The starting design is a nanobody modelled against a PTS EIIA type-2 domain-containing protein from Levilactobacillus. Residues are numbered sequentially along each chain shown, not by an antibody scheme.

Target: MNDVQGTQAILVKRHLTKQQLFKRVCQALGDQAVITEPEVAVAALEERERLAETLITERVAMPHCQSAVIKQSKVVLVNCKRFPITWDDVGHQVEGLVILLLAKDAPQDQLQRITDFVRQLADSDVADSLFEEEPTAADSIEI

Starting design: DVQLQASGGGSVQAGGSLRLSCVASQNTLSFKFMGWYRQVPGSQRERVALILGNSILYAGSVEGRFTISRDNAKNSIYLQMNNLKPEDSAVYYCRAKGSGNYWGQGTQVTVSS

Co-folded model of the target and the binder:
């Protein structure tokens, strides 16, 4: 069994648009020196969103990108159950996000652990269950 | 109808170790979502460690100190807790989720300074 590593919990405490969410997440990780240029990471996430749907269940989306400005790969688990975010033009409201931020030079074993984790999310009960409980203040960034 | 029996709690001084066990009454191979949670009186139950198939996630406050593991032959999951701190004091619950959602009865962990 493999620890995914690089997991970051985030709790949404206010109403946000998708763009506002990306900006706040990337800024928080910039403050931790995980991302060197938050605006570039936001643009990469937004570009990926334009290409194809990132919803993986009715209530969970998995936005993702790979960029040179990401210095450490992260799986960011965003709980937005109290303040759902409109995710697409149809009006789907997401209650949870699995944001994958990948460094360009990530070690192969780390990429495999993330891939294995993503494979588990094909089960919608698993994906939805990740967000049943809010993370504690000790374990999360609040935005 | 799966029964989960948690055990291994107790009192220990800060810096000490405990190993929690959770034994299921049936084979647990079909449960993709298994883990340990804890609850302090007056607070909501919080996730501590989670097994998703072969993937493991830890709460940040326990990463590096706690290790979750599974023994399929014994229908059991474990939580090895090292370098315990007073803030780890709680009732610890195991959970197994698949076609049903099952919880153990809890085992008390008390860490004194």
């Amino acid at each position: 069994m493999n620890d995914v590593q690089g997991t970051q919990a985030i709790l949404v405490k206010r109403h946000l648009t998708k763009q506002q969410l990306f900006k706040r997440v990337c800024q928080a990780l910039g403050d931790q020196a995980v991302i060197t240029e938050p605006e570039v990471a936001v643009a990469a996430l937004e570009e990926r969103e334009r290409l194809a749907e990132t919803l993986i269940t009715e209530r969970v989306a998995m936005p993702h990108c790979q960029s040179a400005v990401i210095k450490q790969s992260k799986v960011v688990l965003v709980n937005c159950k109290r303040f759902p975010i409109t995710w697409d033009d149809v009006g789907h409201q997401v209650e949870g996000l699995v944001i994958l931020l990948l460094a360009k030079d990530a070690p192969q074993d780390q990429l495999q652990r993330i891939t294995d984790f993503v494979r588990q999310l094909a089960d919608s009960d698993v994906a939805d269950s990740l967000f049943e409980e809010e993370p504690t203040a000790a374990d999360s960034i609040e935005i | 109808d799966v029964q989960l029996q948690a055990s291994g709690g107790g009192s220990v001084q800060a810096g000490g170790s405990l190993r929690l066990s959770c034994v299921a009454s049936q084979n647990t191979l079909s449960f993709k979502f298994m883990g340990w949670y804890r609850q302090v009186p007056g607070s909501q139950r919080e996730r501590v460690a989670l097994i998703l198939g072969n993937s493991i996630l830890y709460a940040g406050s326990v990463e590096g100190r706690f290790t979750i593991s599974r023994d399929n032959a014994k229908n059991s999951i474990y939580l090895q807790m090292n370098n315990l701190k007073p803030e780890d004091s709680a009732v610890y619950y195991c959970r197994a989720k698949g076609s049903g959602n099952y919880w153990g009865q809890g085992t008390q962990v008390t860490v004194s300074s």

The binder's CDR2 pairs backbone to backbone with the target's N-terminal segment and rests against target F117, Q120 and V126. CDR1, CDR3 and the framework meet the target's largely acidic stretch from S129 to D139. All structures and binding outcomes here are computed, with no affinity measurements behind them.

With K97R installed, the nanobody is predicted to be a far superior binder. In CDR3, K97 hydrogen-bonds to target S129 and forms a salt bridge with E132, whereas arginine packs and pairs with target D125. Binder K32 also gains salt bridges to D123 and D125. The broad guanidinium group probably helps settle both loops on this acidic patch. K97R is carried forward.

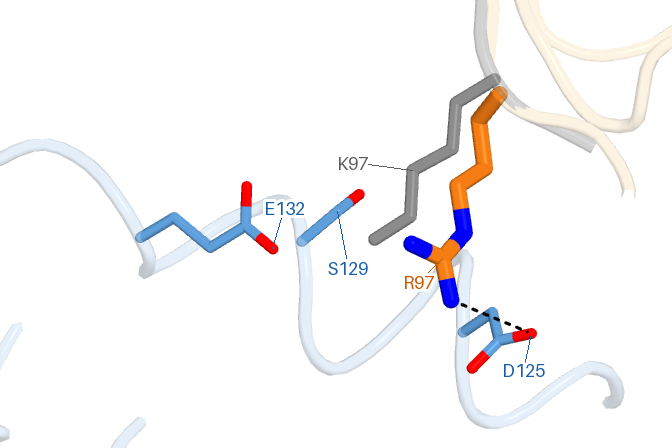
K97R near target D125, S129 and E132, with the old side chain gray, the new one orange and target residues blue. Throughout, dashed lines are the polar contacts of just the one model drawn; the discussion ignores those that don't recur across predictions.

Assuming the binder acquires F33I+S55N, the complex is expected to be much less stable. Binder F33 had covered target V126 and S129, while S55 touched F117 and hydrogen-bonded to its backbone. The variant has no reliable pose, and either mutation could be responsible.

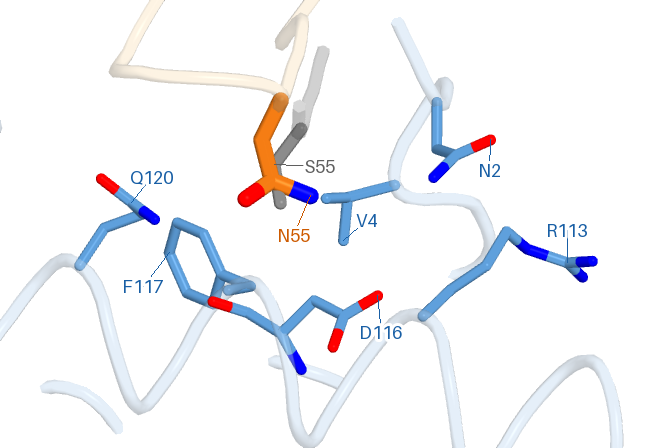
S55N with target N2, V4, R113, D116, F117 and Q120.

Against the target, R97S makes for a far worse predicted binder. Serine is too short and lacks the charge to reproduce the salt bridge with target D125, which may be why no convincing complex emerges.

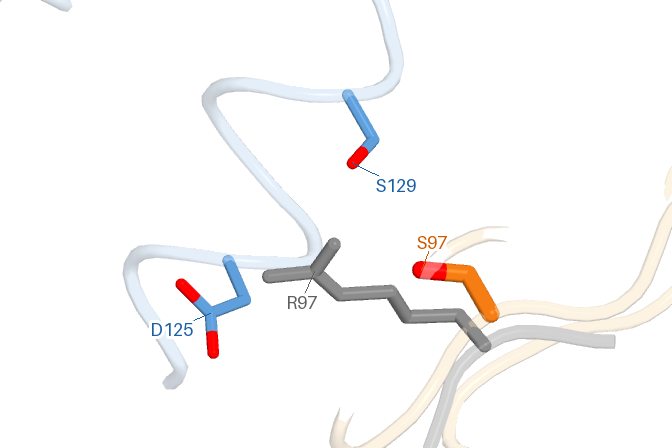
R97S beside target D125 and S129.

With R97I in place, the model again gives a far inferior binder, with an uncertain pose. Isoleucine offers more bulk than serine but nothing to pair with target D125, suggesting that packing alone is insufficient here.

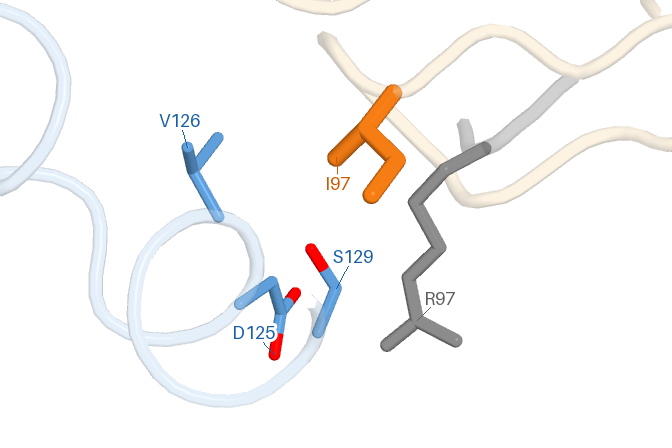
R97I beside target D125, V126 and S129.

If the binder acquires L52E, the computed complex is much less stable. Leucine in CDR2 had packed against target F117 and Q120. A carboxylate is probably costly to bury on this largely nonpolar surface, and the binder finds no dependable placement.

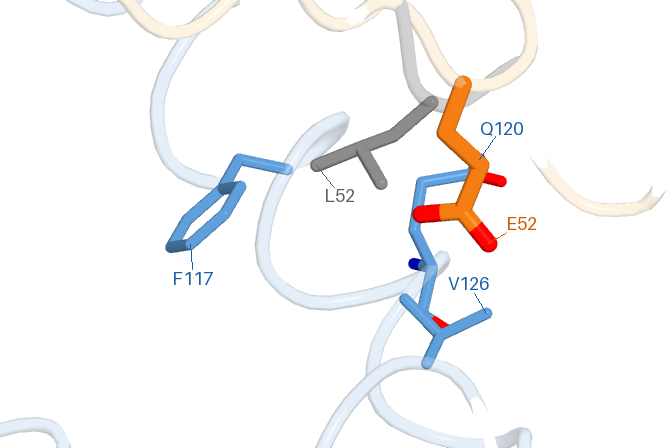
L52E laid onto the earlier design's pose, with target F117, Q120 and V126.

I56R+R97K makes for a far worse binder in the prediction. R56 keeps the backbone pairing with target N2 and V4, trading contact with M1 for a salt bridge to D3. K97 returns to target S129 and E132, and the salt bridges from binder K32 to D125 and binder R45 to E133 disappear. Undoing K97R plausibly explains much of the loss, leaving the effect of I56R unknown.

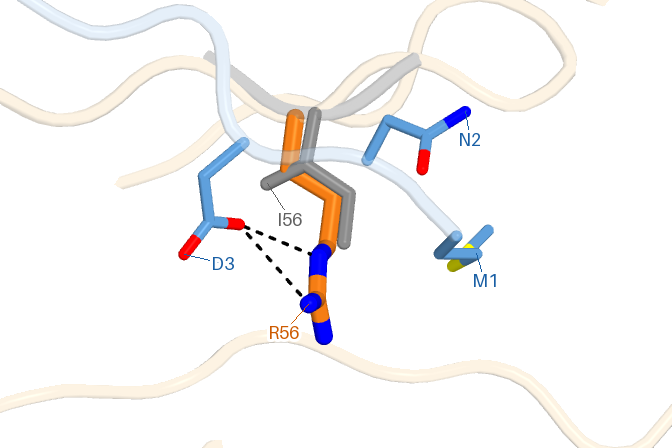
I56R with target M1, N2 and D3.

With R95L installed, the design is expected to be a far inferior binder. R95 in CDR3 had formed a salt bridge with target E132. Leucine cannot answer that charge, a likely reason the pose becomes unreliable.

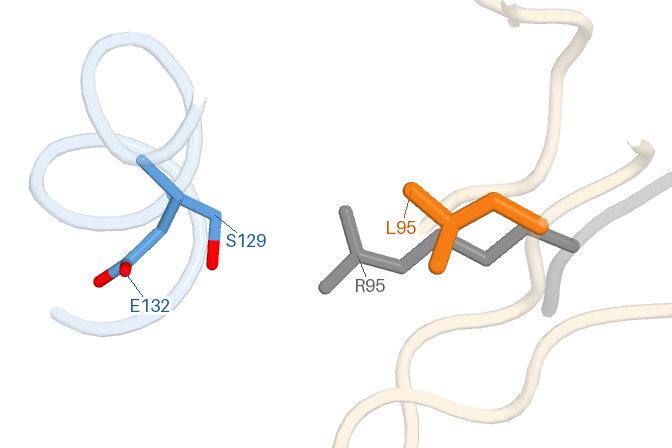
R95L near target S129 and E132.

Assuming the binder acquires G53L, the modelled complex is much less stable. The CDR2 glycine only grazes target M1 and Q120, while L53 makes a backbone hydrogen bond to Q120 and binder L52 reaches V126. These gains do not explain the decline; perhaps the turn needs glycine's conformational freedom.

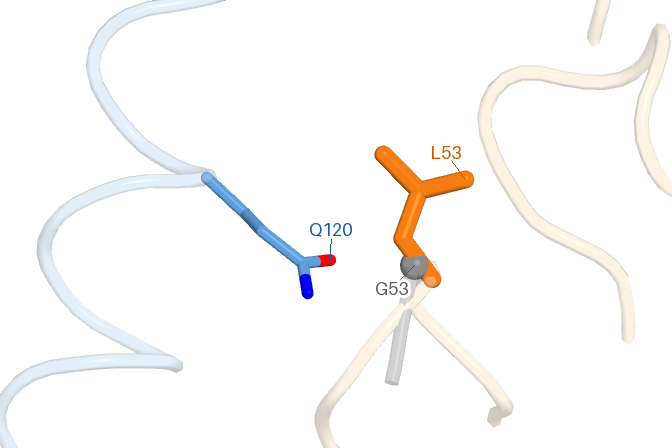
G53L next to target Q120.

Against the target, L52R yields a far worse predicted binder. No trustworthy pose replaces the leucine's packing on target F117 and Q120. Together with L52E, this suggests that the site resists charge of either sign.

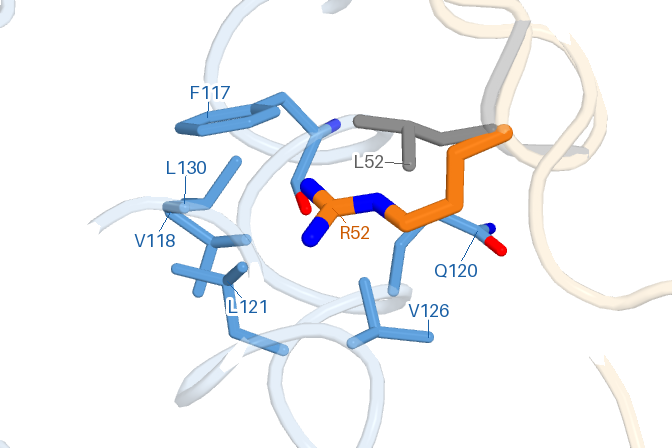
L52R laid onto the earlier design's pose, with target F117, V118, Q120, L121, V126 and L130.

With L52M installed, the nanobody is computed to be a superior binder. Methionine retains target F117 and Q120 and extends to V126, although binder R70 leaves target M1. A flexible, uncharged chain probably fits this surface better than branched leucine. L52M joins K97R in the best design so far.

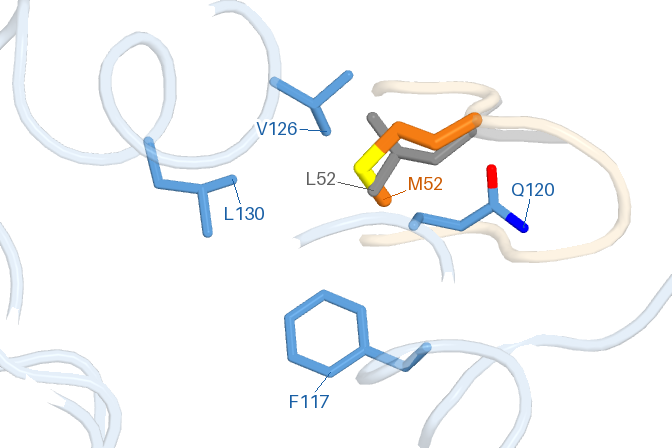
L52M among target F117, Q120, V126 and L130.

Should the binder acquire I51M, the complex is predicted to be about as stable as before. Either side chain at this CDR2 position packs on target M1, while binder L57 shifts from target L77 toward V4 and F117. One nonpolar contact seems to substitute for another, and I51 stays.

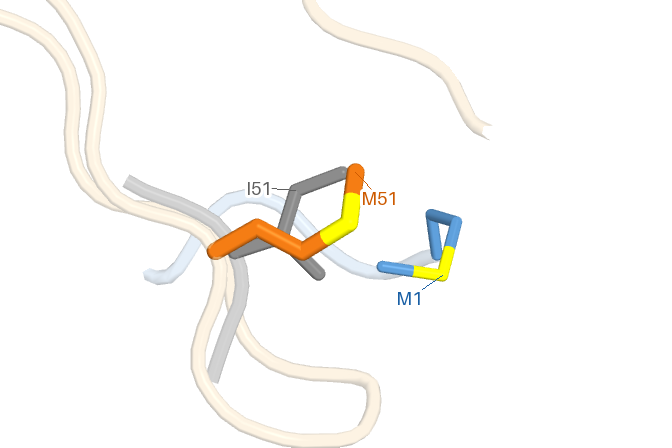
I51M against target M1.

I51R makes for a worse binder in the model. Arginine also touches target M1, and binder L57 shifts just as it did with I51M. The contacts therefore do not explain the difference, though a charge may be unwelcome beside the nonpolar methionine side chain.

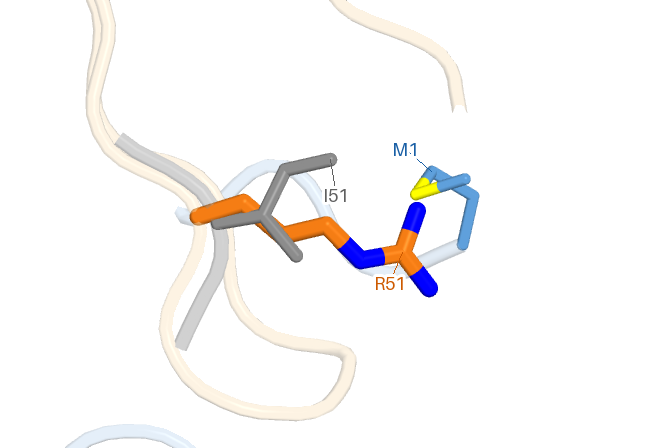
I51R against target M1.

With Y58F in place, the design is expected to be a roughly equivalent binder. Both rings pack on target D3, so the hydroxyl appears dispensable. Binder I68 and R70 gain contact with target M1, and R47 hydrogen-bonds to the S129 backbone, without evident benefit. Y58 is retained.

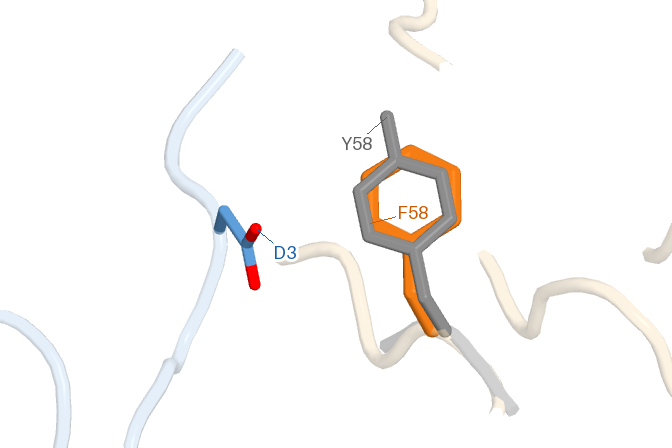
Y58F beside target D3.

Assuming the binder acquires G53I+I56N, the predicted complex is much less stable. I53 only brushes target Q120. N56 preserves the backbone pairing and hydrogen-bonds to target D3, but gives up the packing on M1. Losing that nonpolar contact, losing the glycine, or both may be to blame.

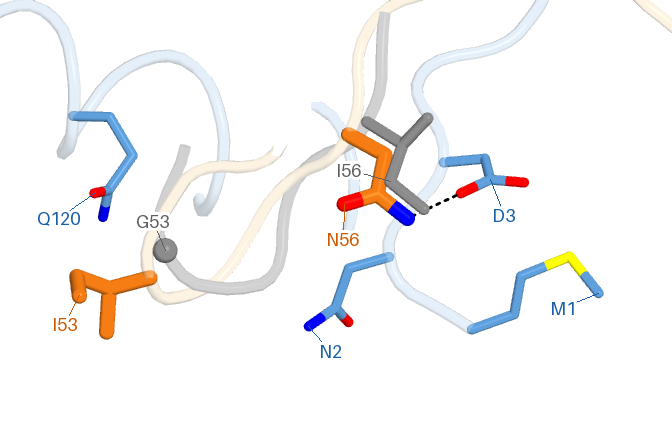
G53I+I56N with target M1, N2, D3 and Q120.

Against the target, K32R+L57E gives a far worse computed binder, with no credible pose. Binder K32 had paired with target D123 and D125, and L57 had packed on T7 and L77. Arginine keeps the charge in a different shape, while glutamate brings charge to a mostly nonpolar contact. Their effects cannot be separated.

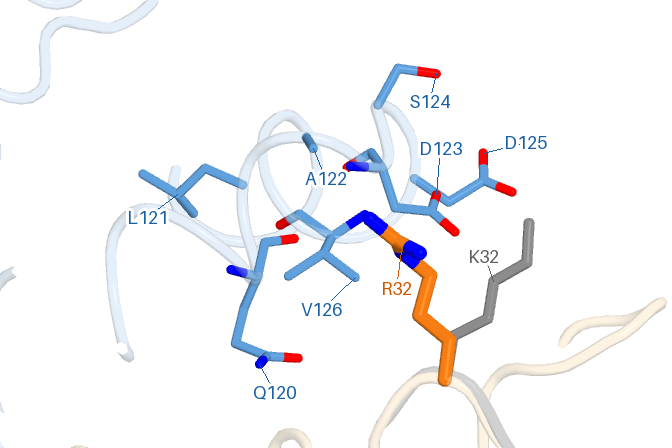
K32R laid onto the earlier design's pose, with target residues Q120 through V126.

With G53T+S55Y installed, the model predicts an inferior binder. T53 hydrogen-bonds to target Q120, and Y55 hydrogen-bonds to T7 and packs on R113 and F117. However, the serine's bond to the F117 backbone is gone, binder M52 leaves V126, and binder I56 loses its backbone pairing with N2 and V4. The added bulk seems to displace CDR2 at a cost that the new contacts do not repay.

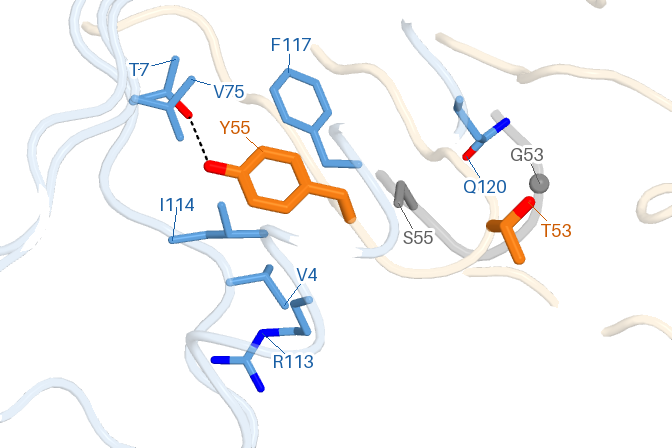
G53T+S55Y with target V4, T7, V75, R113, I114, F117 and Q120.

If the binder acquires T28I+N101D, the complex is expected to be more stable. Neither position, in CDR1 and CDR3 respectively, touches the target steadily before or after. Binder R70 regains target M1, but it also did so with Y58F to no advantage. The contacts leave this gain unexplained, and an indirect effect on loop shape is only a possibility. Both mutations are carried forward.

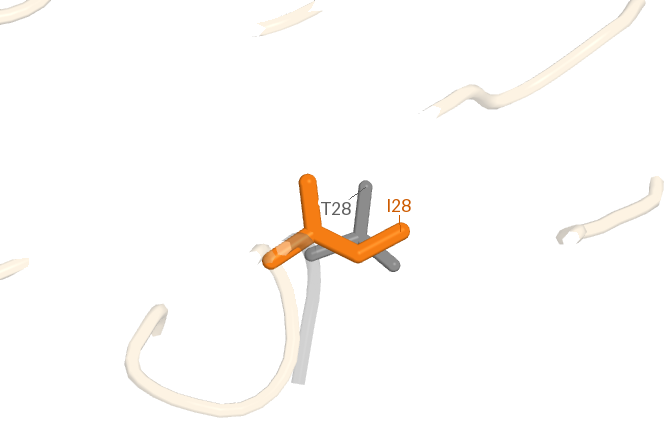
T28I, with no target residue close enough to be drawn.

K32Q makes for a far worse predicted binder. Lysine in CDR1 had formed salt bridges with target D123 and D125, whereas glutamine makes only glancing contact with D123 and V126. A neutral amide apparently cannot replace the positive charge here.

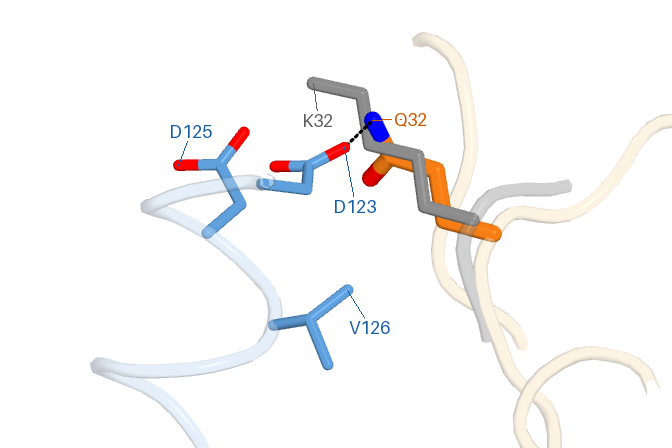
K32Q near target D123, D125 and V126.

The best design overall carries T28I+L52M+K97R+N101D and is predicted to bind far better than the starting design, with a confidently modelled interface.

Final design: DVQLQASGGGSVQAGGSLRLSCVASQNILSFKFMGWYRQVPGSQRERVALIMGNSILYAGSVEGRFTISRDNAKNSIYLQMNNLKPEDSAVYYCRARGSGDYWGQGTQVTVSS

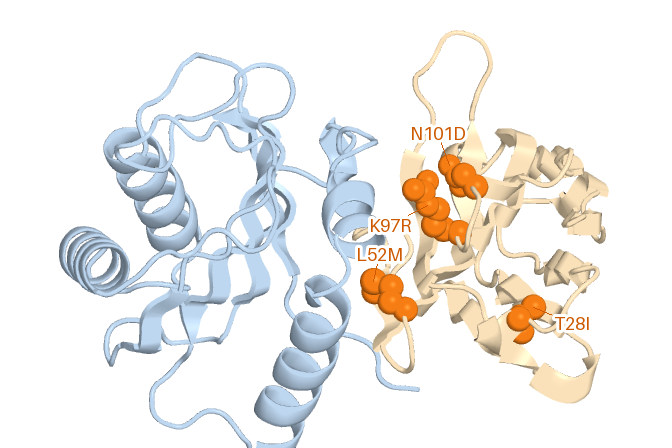
The final complex, with the target pale blue, the binder pale orange and the side chains that differ from the start shown as orange spheres.

For this target, the predictions favor positive side chains facing the acidic surface: binder K32 at target D123 and D125, R97 at D125, and R95 at E132. Every neutral replacement tried at these positions greatly weakens predicted binding, and at position 97 arginine is much preferred to lysine.

In CDR2, they favor uncharged packing, with methionine at 52 against target F117, Q120 and V126, and isoleucine or methionine at 51 against M1. Either tyrosine or phenylalanine serves at 58. They also favor keeping G53 and the backbone pairing with target N2 and V4. Binder F33, S55, I56 and L57 are reasonable to retain, and I28 and D101 to include, although each was changed only alongside another mutation. The changes to avoid are charge at 52, arginine at 51, and bulk in the CDR2 turn, even when it brings new hydrogen bonds.